# Minibinder mutations against a GDP-mannose pyrophosphatase

The target was GDP-mannose pyrophosphatase from Pseudomonadota.

Target sequence: MLSRSVVFENTVFSVFADHIADNSGHQVERYLSVLPKYLVDDSIAGVAVIPVANERIGLIRIFRHPVGRWSWEAIKGHVEPDENIQAAAVRELQEEAGFSVLPDALLDLGFTAPEAGVIKARTRLFAVDVEQSAARTVAGELGHGEMVFYSRGEIEMLIAEGEIEDASTLVLLFKYWFQQHERP

Starting binder: MSEREMRRLVRKMLRQMKALSRELVANGASKEEVREAVAAFIQRNAGKFSDSDVRFLRNVAPDFIDDALWER

Computed backbone of the complex, before any changes:
């Protein structure tokens, strides 16, 4: 990076124009970069979690204002100040679906970077075994609908028909199934 | 009927529900009219599917209806 200019900021993000060059002489004078003001380990902005019961996966129906439609997603949320990543996942499970789990119950599935060409932000990915009967409908959060537990075959049909578009959700599902395939 | 054949039939049903929703919205149907038509379409075909497949189709129907309204 040759230089960096702040072009916008608020309490949650800084937006930069970066003058960058590679070793081959390619340059961009004003590369757009967005940095969250709060990151854990200088890179982690959020978590995504799938609750699993009897080989079925819980997804929530979410409305996303920028794209103006409902879709099925994992439980997701931002990390909060002074919160470790496991605590964020546990908190989101409780807030979104009423599950109470211990941090040690989380299966760590690594990371995804939802928009790595623009935003310095990674999402930490988890799965956790739950009792489906422990789920509670959490009313009243803007843009959140019900949780439904789907079989793998049902989720594969949703993906094929374009009803799951969230990148973090798709990566999480892939990583979960890939790890389960490696276990006999 | 095999599991593979059943999944193909369920996917065909999903596409038909999407097409029905889009056609009705293009012809000026209200959200409630589209909802009722899709519910009736699922019910007319329910005998071809397991209870869990019918429940699946009903769970996803609101998405297709909302998508069709958004696309107009």
């Amino acid at each position: 990076m040759l230089s960096r200019s702040v072009v916008f900021e608020n309490t949650v993000f800084s937006v930069f124009a970066d003058h960058i060059a590679d070793n081959s002489g390619h340059q961009v004078e004003r590369y757009l970069s967005v940095l969250p003001k709060y990151l854990v380990d200088d890179s982690i902005a959020g978590v995504a979690v799938i609750p699993v019961a009897n080989e079925r996966i819980g997804l929530i129906r979410i409305f996303r204002h920028p794209v103006g439609r409902w879709s099925w997603e994992a439980i997701k949320g931002h990390v909060e100040p002074d919160e470790n990543i496991q605590a964020a996942a546990v908190r989101e499970l409780q807030e979104e679906a009423g599950f109470s789990v211990l941090p040690d119950a989380l299966l760590d599935l690594g990371f995804t970077a939802p928009e790595a060409g623009v935003i310095k932000a990674r999402t930490r990915l988890f799965a956790v075994d739950v009792e489906q009967s422990a789920a509670r409908t959490v009313a009243g959060e803007l843009g959140h609908g019900e949780m439904v537990f789907y079989s793998r075959g049902e989720i594969e049909m949703l993906i094929a028909e374009g009803e799951i578009e969230d990148a973090s959700t798709l990566v999480l599902l892939f990583k979960y199934w890939f790890q389960q395939h490696e276990r006999p | 009927m095999s599991e593979r054949e059943m999944r193909r039939l369920v996917r065909k049903m999903l596409r038909q529900m999407k097409a029905l929703s889009r056609e009705l919205v293009a012809n000026g149907a209200s959200k409630e009219e589209v909802r009722e038509a899709v519910a009736a379409f699922i019910q007319r075909n329910a005998g071809k599917f397991s209870d869990s497949d019918v429940r699946f189709l009903r769970n996803v129907a609101p998405d297709f209806i909302d998508d069709a309204l958004w696309e107009r």

All structures and effects on binding described here came from computational predictions of the interface, and none was measured.

## Mutant 1: L14R

L14 lay in the binder's first helix and had no assignable contacts, because the starting design could not be placed reliably on the target. With arginine there, predicted affinity was lower. The mutant's placement was just as uncertain, leaving no structural explanation, and the starting design remained the baseline.

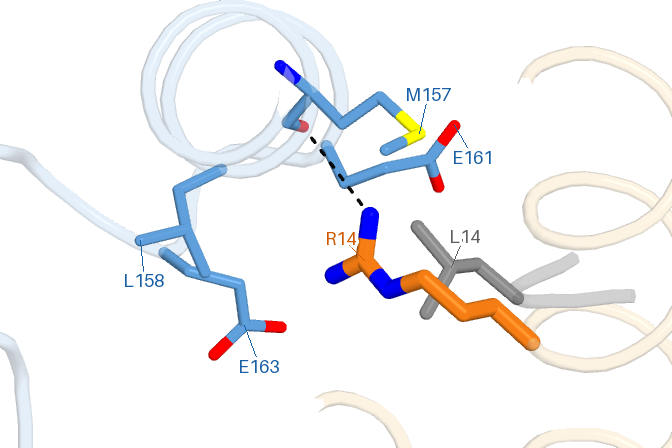
L14R near target M157, L158, E161 and E163, with the old side chain in gray, the new one in orange and target residues in blue. Only one of the repeated predictions is pictured each time, with dashes for its possible hydrogen bonds; some don't hold up in repeat predictions, and the text doesn't count them.

## Mutant 2: P62E

P62, in the third helix, likewise had no known partners. Replacing it with glutamate left predicted affinity about the same. There was still no dependable binding mode, and the mutation was dropped.

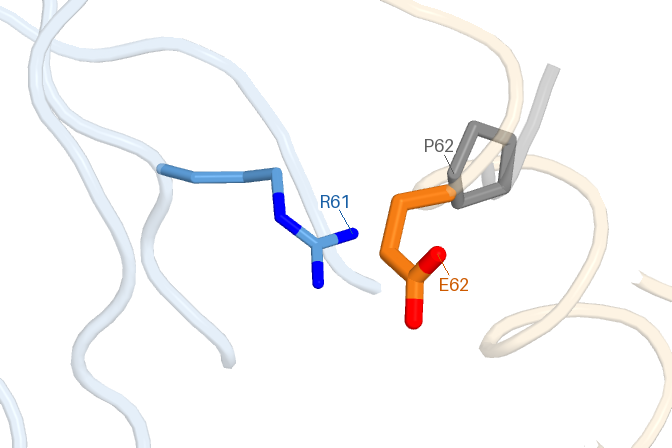
P62E beside target R61.

## Mutant 3: D67N

D67 sat farther along the third helix, its contacts also undefined. Asparagine made predicted affinity far higher, and this mutant became the baseline. The binder now adopted a definite position, with N67 resting against target R69 and W70 and hydrogen bonding to the backbone of that tryptophan. An amide can donate a hydrogen bond where a carboxylate cannot, which may have helped anchor the helix to this target strand. Removing a negative charge near an acidic part of the target could also have contributed.

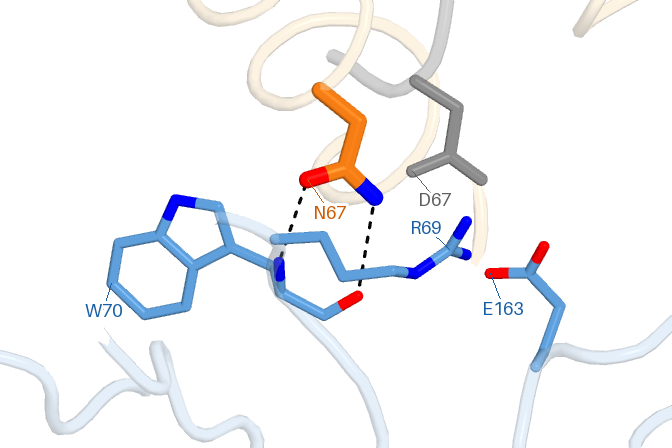
D67N with target R69, W70 and E163.

## Mutant 4: D63E

Binder D63, in the third helix, touched target R61, W70 and W72. It formed a salt bridge with R61 and a hydrogen bond with W72, but lay close to the like-charged target E163. Predicted affinity was higher with glutamate, so D63E joined the baseline.

E63 extended its packing to target S71 and E163, although it lost both polar bonds and stayed near the opposing acid. Binder N59 also left target Y150, and the backbone of binder P62 lost a hydrogen bond to target R61. The longer side chain may have positioned its charge more comfortably, but the contacts did not clearly account for the gain.

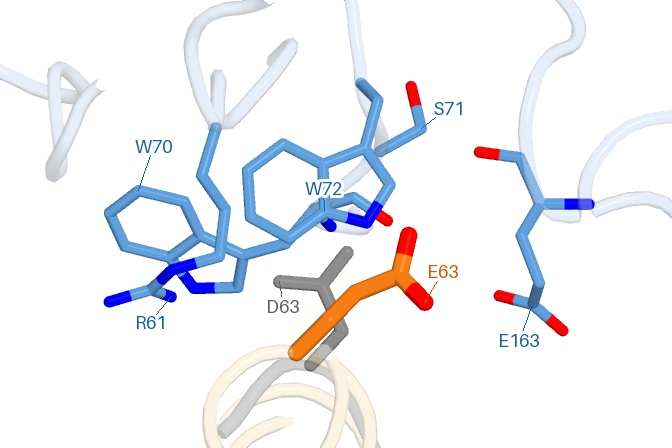
D63E among target R61, W70, S71, W72 and E163.

## Mutant 5: E63N

The next mutation replaced that glutamate, which spanned target R61, W70, S71, W72 and E163, with a shorter, neutral amide. Predicted affinity hardly moved, and the baseline kept E63. N63 touched only target R61 and W70, hydrogen bonding to the arginine. The backbone bond from binder P62 to R61 returned, while binder V60 lost target Y150. New hydrogen bonds and relief from charge repulsion plausibly balanced the reduced packing.

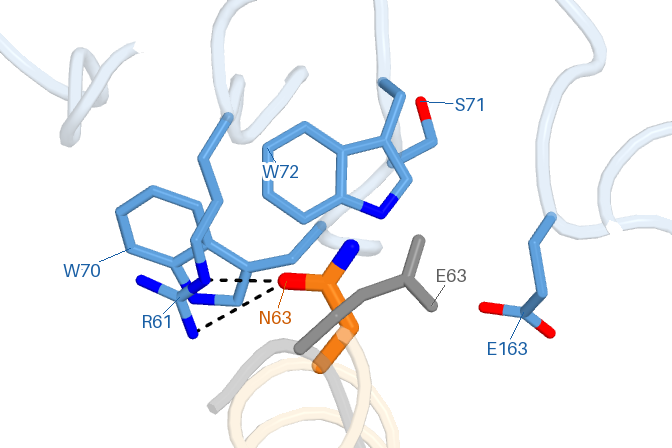
E63N with target R61, W70, S71, W72 and E163.

## Mutant 6: R11M

R11, on the first helix, lay against target M157 and E161 and formed a salt bridge with the latter. The methionine mutant had far lower predicted affinity and was discarded. M11 kept both neighbors and added target A160, but could not pair with the acid. Binder K18 picked up a salt bridge and a hydrogen bond to E161, while binder E63 drew away from target R61. Nonpolar packing appeared to be a poor substitute for a positive charge at position 11.

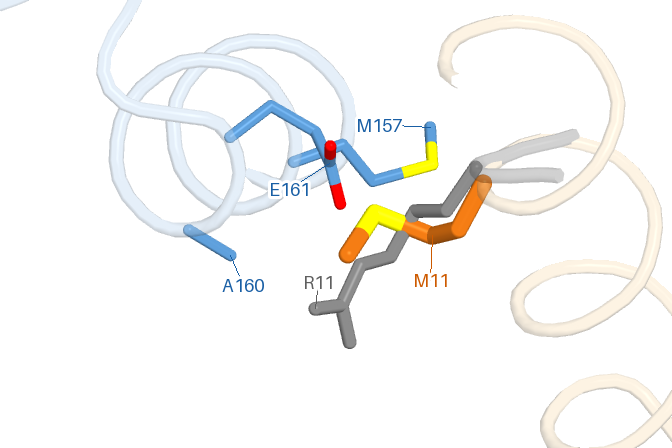
R11M against target M157, A160 and E161.

## Mutant 7: S52V/F56L/W70Y

All three mutations fell in the third helix. S52 grazed target E154, F56 nestled among target Y150, E154, M157 and L158, and the binder's W70 contacted target F63. Together they made predicted affinity much lower, and none was kept.

V52 still only brushed E154, and Y70 retained F63 while adding target G68. L56 lost M157 and L158, and binder V60 lost target Y150. Poorer filling of this hydrophobic patch was a reasonable suspect, though the combined mutant could not assign blame.

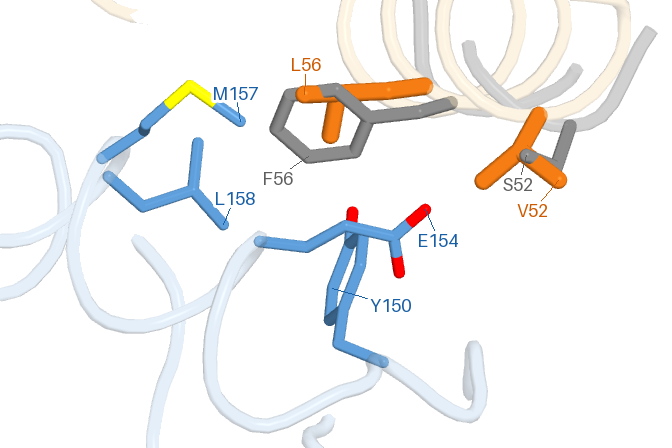
F56L and S52V with target Y150, E154, M157 and L158.

## Mutant 8: K18H/N59F/D66I

K18, in the first helix, formed a salt bridge with target E163. In the third helix, N59 touched target V148, while D66 paired with target R61 and leaned on target W70. Predicted affinity fell sharply, so the baseline stood. The mutant could no longer be positioned with confidence. Removing charge partners or crowding V148 with a bulky ring might have been responsible, but these effects could not be separated.

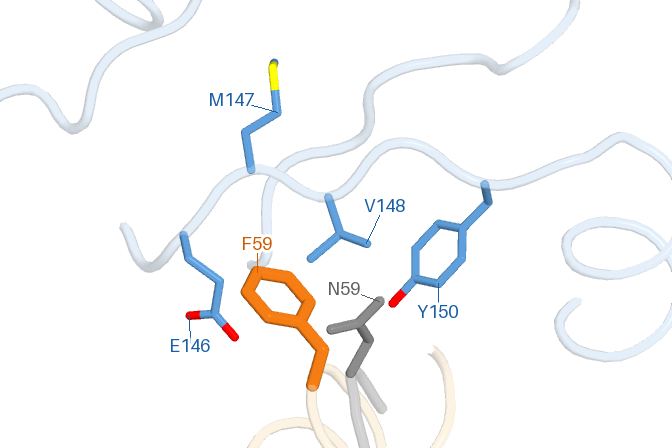
N59F near target E146, M147, V148 and Y150, with the mutant overlaid on the baseline's pose.

## Mutant 9: R7L

Near the start of the first helix, R7 formed a salt bridge with target E156 and lay across target M157. Leucine gave a far lower predicted affinity and was not retained. L7 kept only the M157 contact. Binder R11 lost its packing against target E161, and binder E63 left target R61 while gaining hydrogen bonds to target S71 and W72. A branched hydrophobic residue may have suited this polar edge poorly and shifted the binder, so the missing salt bridge was not necessarily the cause.

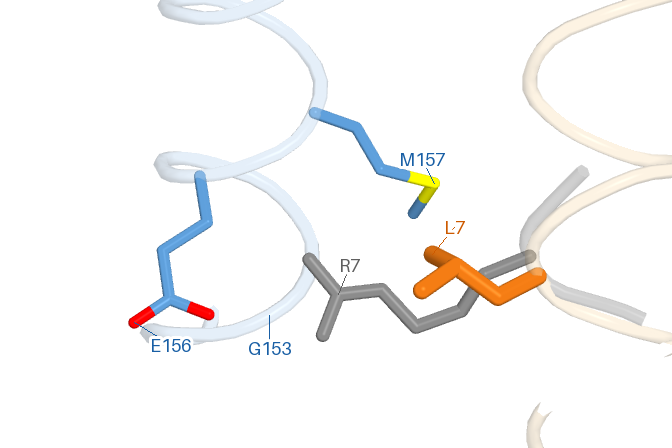
R7L beside target G153, E156 and M157.

## Mutant 10: D66S

This mutant changed only D66, the third-helix residue that paired with target R61 and touched target W70. Predicted affinity was much lower with serine, and the aspartate stayed. S66 still contacted the tryptophan and hydrogen bonded to R61. Because the neighbors were preserved, the likeliest reason was that a neutral hydroxyl could not replace the charge pairing.

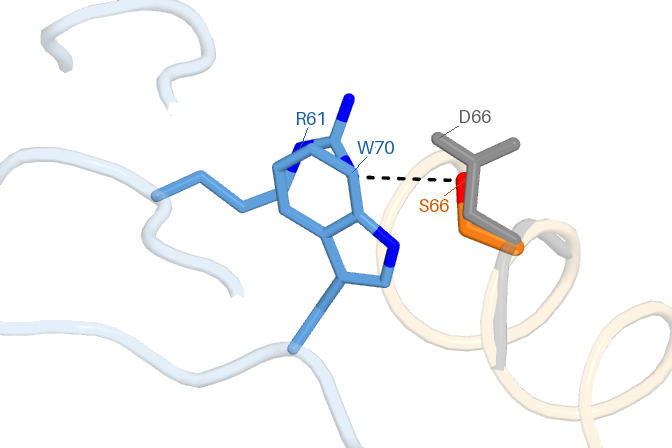
D66S with target R61 and W70.

## Mutant 11: F56Y

F56 occupied the patch formed by target Y150, E154, M157 and L158. Adding a hydroxyl to its ring lowered predicted affinity greatly, and the baseline was unchanged. Y56 kept all those neighbors and even gained a hydrogen bond to the E154 backbone, so the contacts alone did not explain the result. The site may have been too tight or too nonpolar for the hydroxyl.

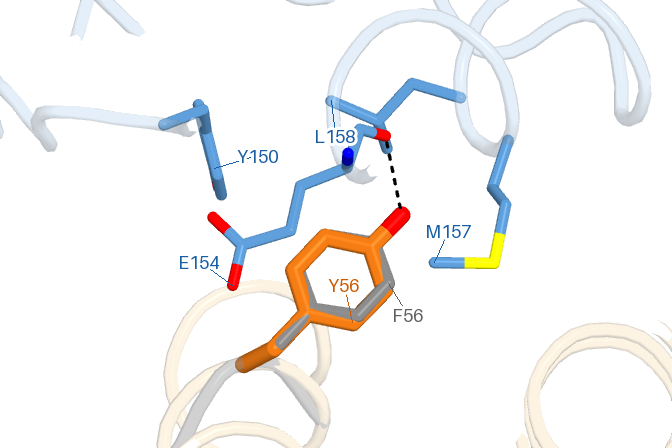
F56Y among target Y150, E154, M157 and L158.

## Mutant 12: R7Q/L14M/E63N

In the baseline, R7 paired with target E156 and touched M157, L14 made only glancing contact with target E161, and E63 spanned target R61, W70, S71, W72 and E163. The combination had higher predicted affinity, and all three mutations were carried forward.

Q7 kept M157 without the salt bridge, and M14 reached target M157, L158 and E161. N63 hydrogen bonded to target R61 and touched target W70. Elsewhere, binder R11 gained target A160, binder K18 bonded to the backbone of target E161, and the P62 backbone bond returned, although binder V60 lost target L158.

Flexible methionine may have filled the hydrophobic patch more fully. E63N alone had made little difference, which pointed toward the first helix, but neither R7Q nor L14M was tested alone.

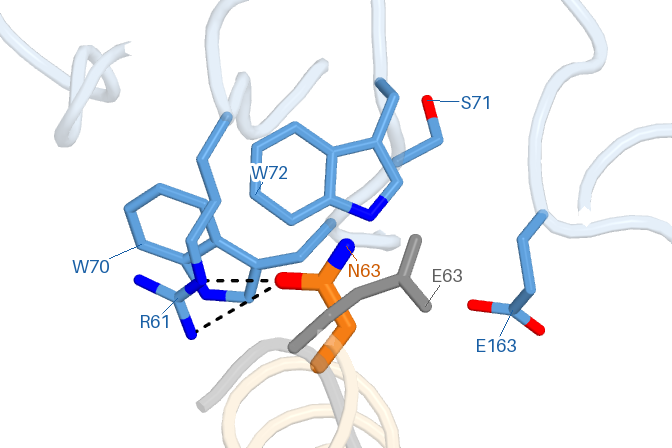
E63N, one of this mutant's three mutations, with target R61, W70, S71, W72 and E163.

## Mutant 13: R11A

R11 now touched target M157, A160 and E161 and retained its salt bridge to E161. Shortening it to alanine resulted in lower predicted affinity, so arginine stayed. A11 reached only E161, with no charge to offer it. Both this result and R11M fitted a preference for the salt bridge.

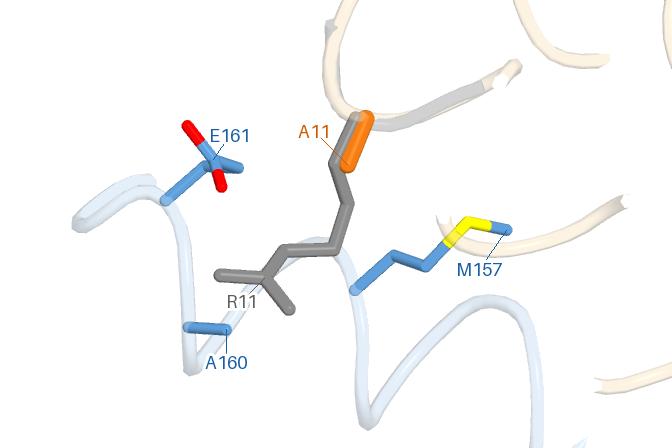
R11A near target M157, A160 and E161.

## Mutant 14: M14T/N67L/E71L

M14 lay against target M157, L158 and E161. In the third helix, N67 touched target R69 and W70 and bonded to the latter's backbone, while E71 just reached R69. Predicted affinity was far lower for this mutant, which was set aside. No reliable binding mode remained. Threonine was probably too short to match methionine's packing, and leucine could not make asparagine's side-chain hydrogen bond, but no single mutation could be held responsible.

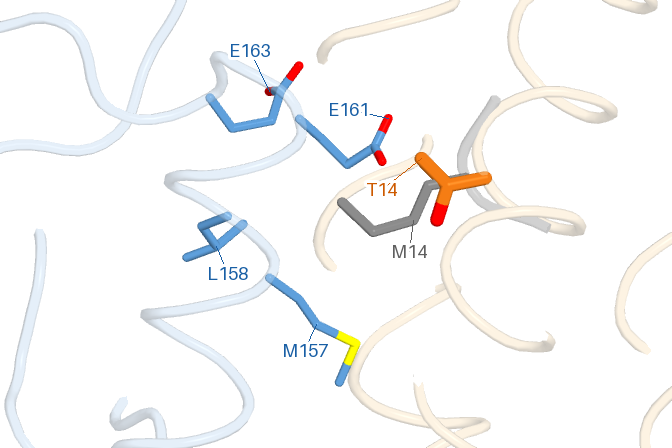
M14T with target M157, L158, E161 and E163.

## Mutant 15: K18A

K18 hydrogen bonded to the backbone of target E161 and formed a salt bridge with target E163. With alanine, predicted affinity was essentially unchanged, and the baseline kept its lysine. A18 made no lasting contact, and binder P62 traded its hydrogen bond with target R61 for packing. The lysine's interactions were perhaps too exposed to water to contribute much.

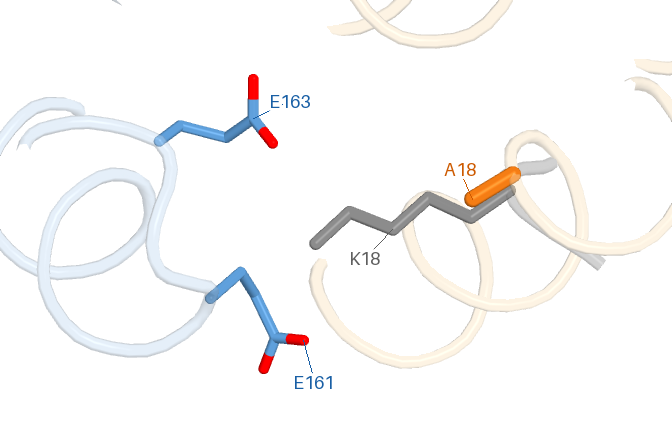
K18A beside target E161 and E163.

## Mutant 16: F56Q

F56 was still seated among target Y150, E154, M157 and L158. Glutamine brought a large drop in predicted affinity and was rejected. Q56 touched target G153, E154 and M157 but lost Y150 and L158. Binder M14 and V60 also lost L158 and Y150, respectively, and the P62 backbone bond disappeared. The phenyl ring seemed to organize a hydrophobic cluster that a polar side chain could not support.

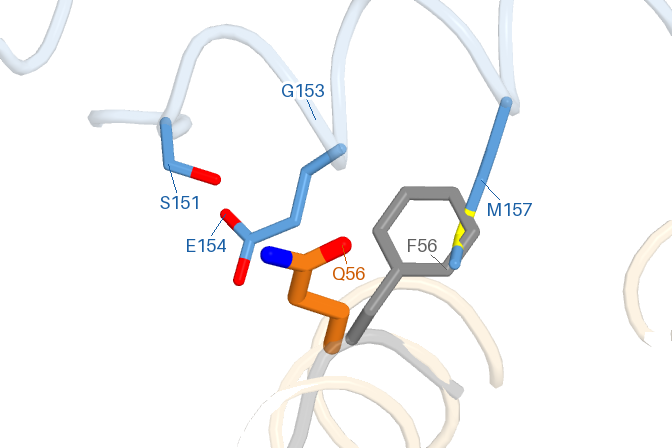
F56Q near target S151, G153, E154 and M157, with the earlier binder overlaid on the mutant's pose.

## Mutant 17: Q7K

Q7 contacted only target M157. Lysine produced about the same predicted affinity, so glutamine remained. K7 kept M157, added target G153 and restored the salt bridge to target E156. That bridge evidently added little, suggesting that the earlier trouble with leucine reflected its shape or hydrophobicity more than its lack of charge.

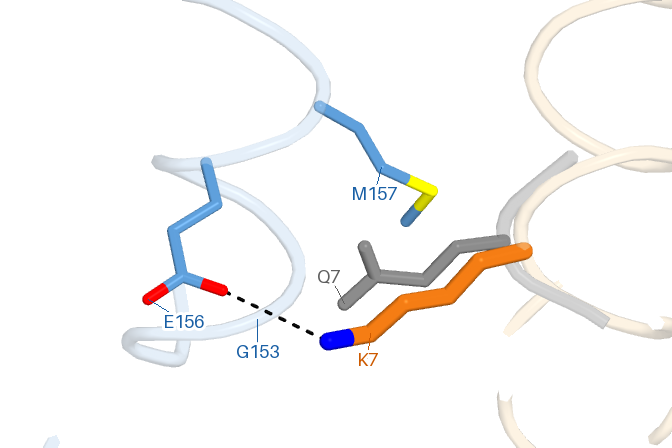
Q7K with target G153, E156 and M157.

## The resulting design

The best design was mutant 12, which carried R7Q/L14M/D63N/D67N relative to the start. Its predicted affinity was far higher than the starting binder's, and its interface was modelled with confidence.

Final binder: MSEREMQRLVRKMMRQMKALSRELVANGASKEEVREAVAAFIQRNAGKFSDSDVRFLRNVAPNFIDNALWER

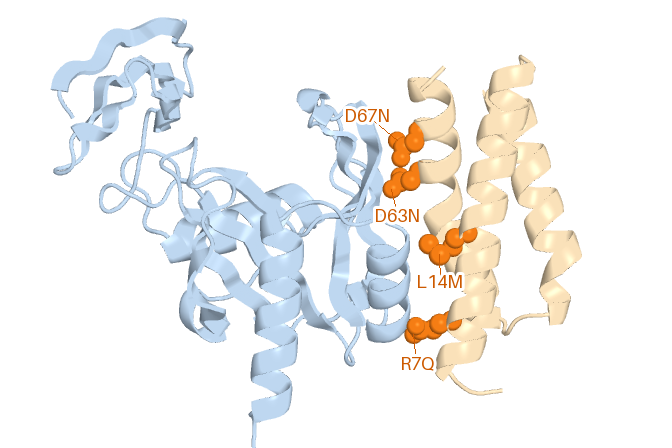
The final complex, with the target in pale blue, the binder in pale orange and side chains that differ from the start as orange spheres.

## What the target wanted from a binder

The predictions favored a binder whose first and third helices together covered the target's hydrophobic patch at Y150, M157 and L158. Phenylalanine suited binder position 56, where tyrosine and glutamine were both costly and leucine appeared only in an unfavorable combination. Methionine at 14 extended this cluster, although its individual contribution was not isolated.

Along the target's strands, the predictions favored asparagine at binder position 67, bonding to the backbone of target W70, and aspartate at 66, paired with target R61. At position 63, glutamate was preferred to aspartate, and asparagine did about as well as glutamate.

On the first helix, the charge that mattered most clearly was arginine at 11, facing target E161. Position 7 accepted long polar side chains, charged or neutral, and position 18 tolerated alanine. The changes to avoid were leucine at 7, loss of the charge at 11 or 66, aspartate at 67, and polar groups at 56.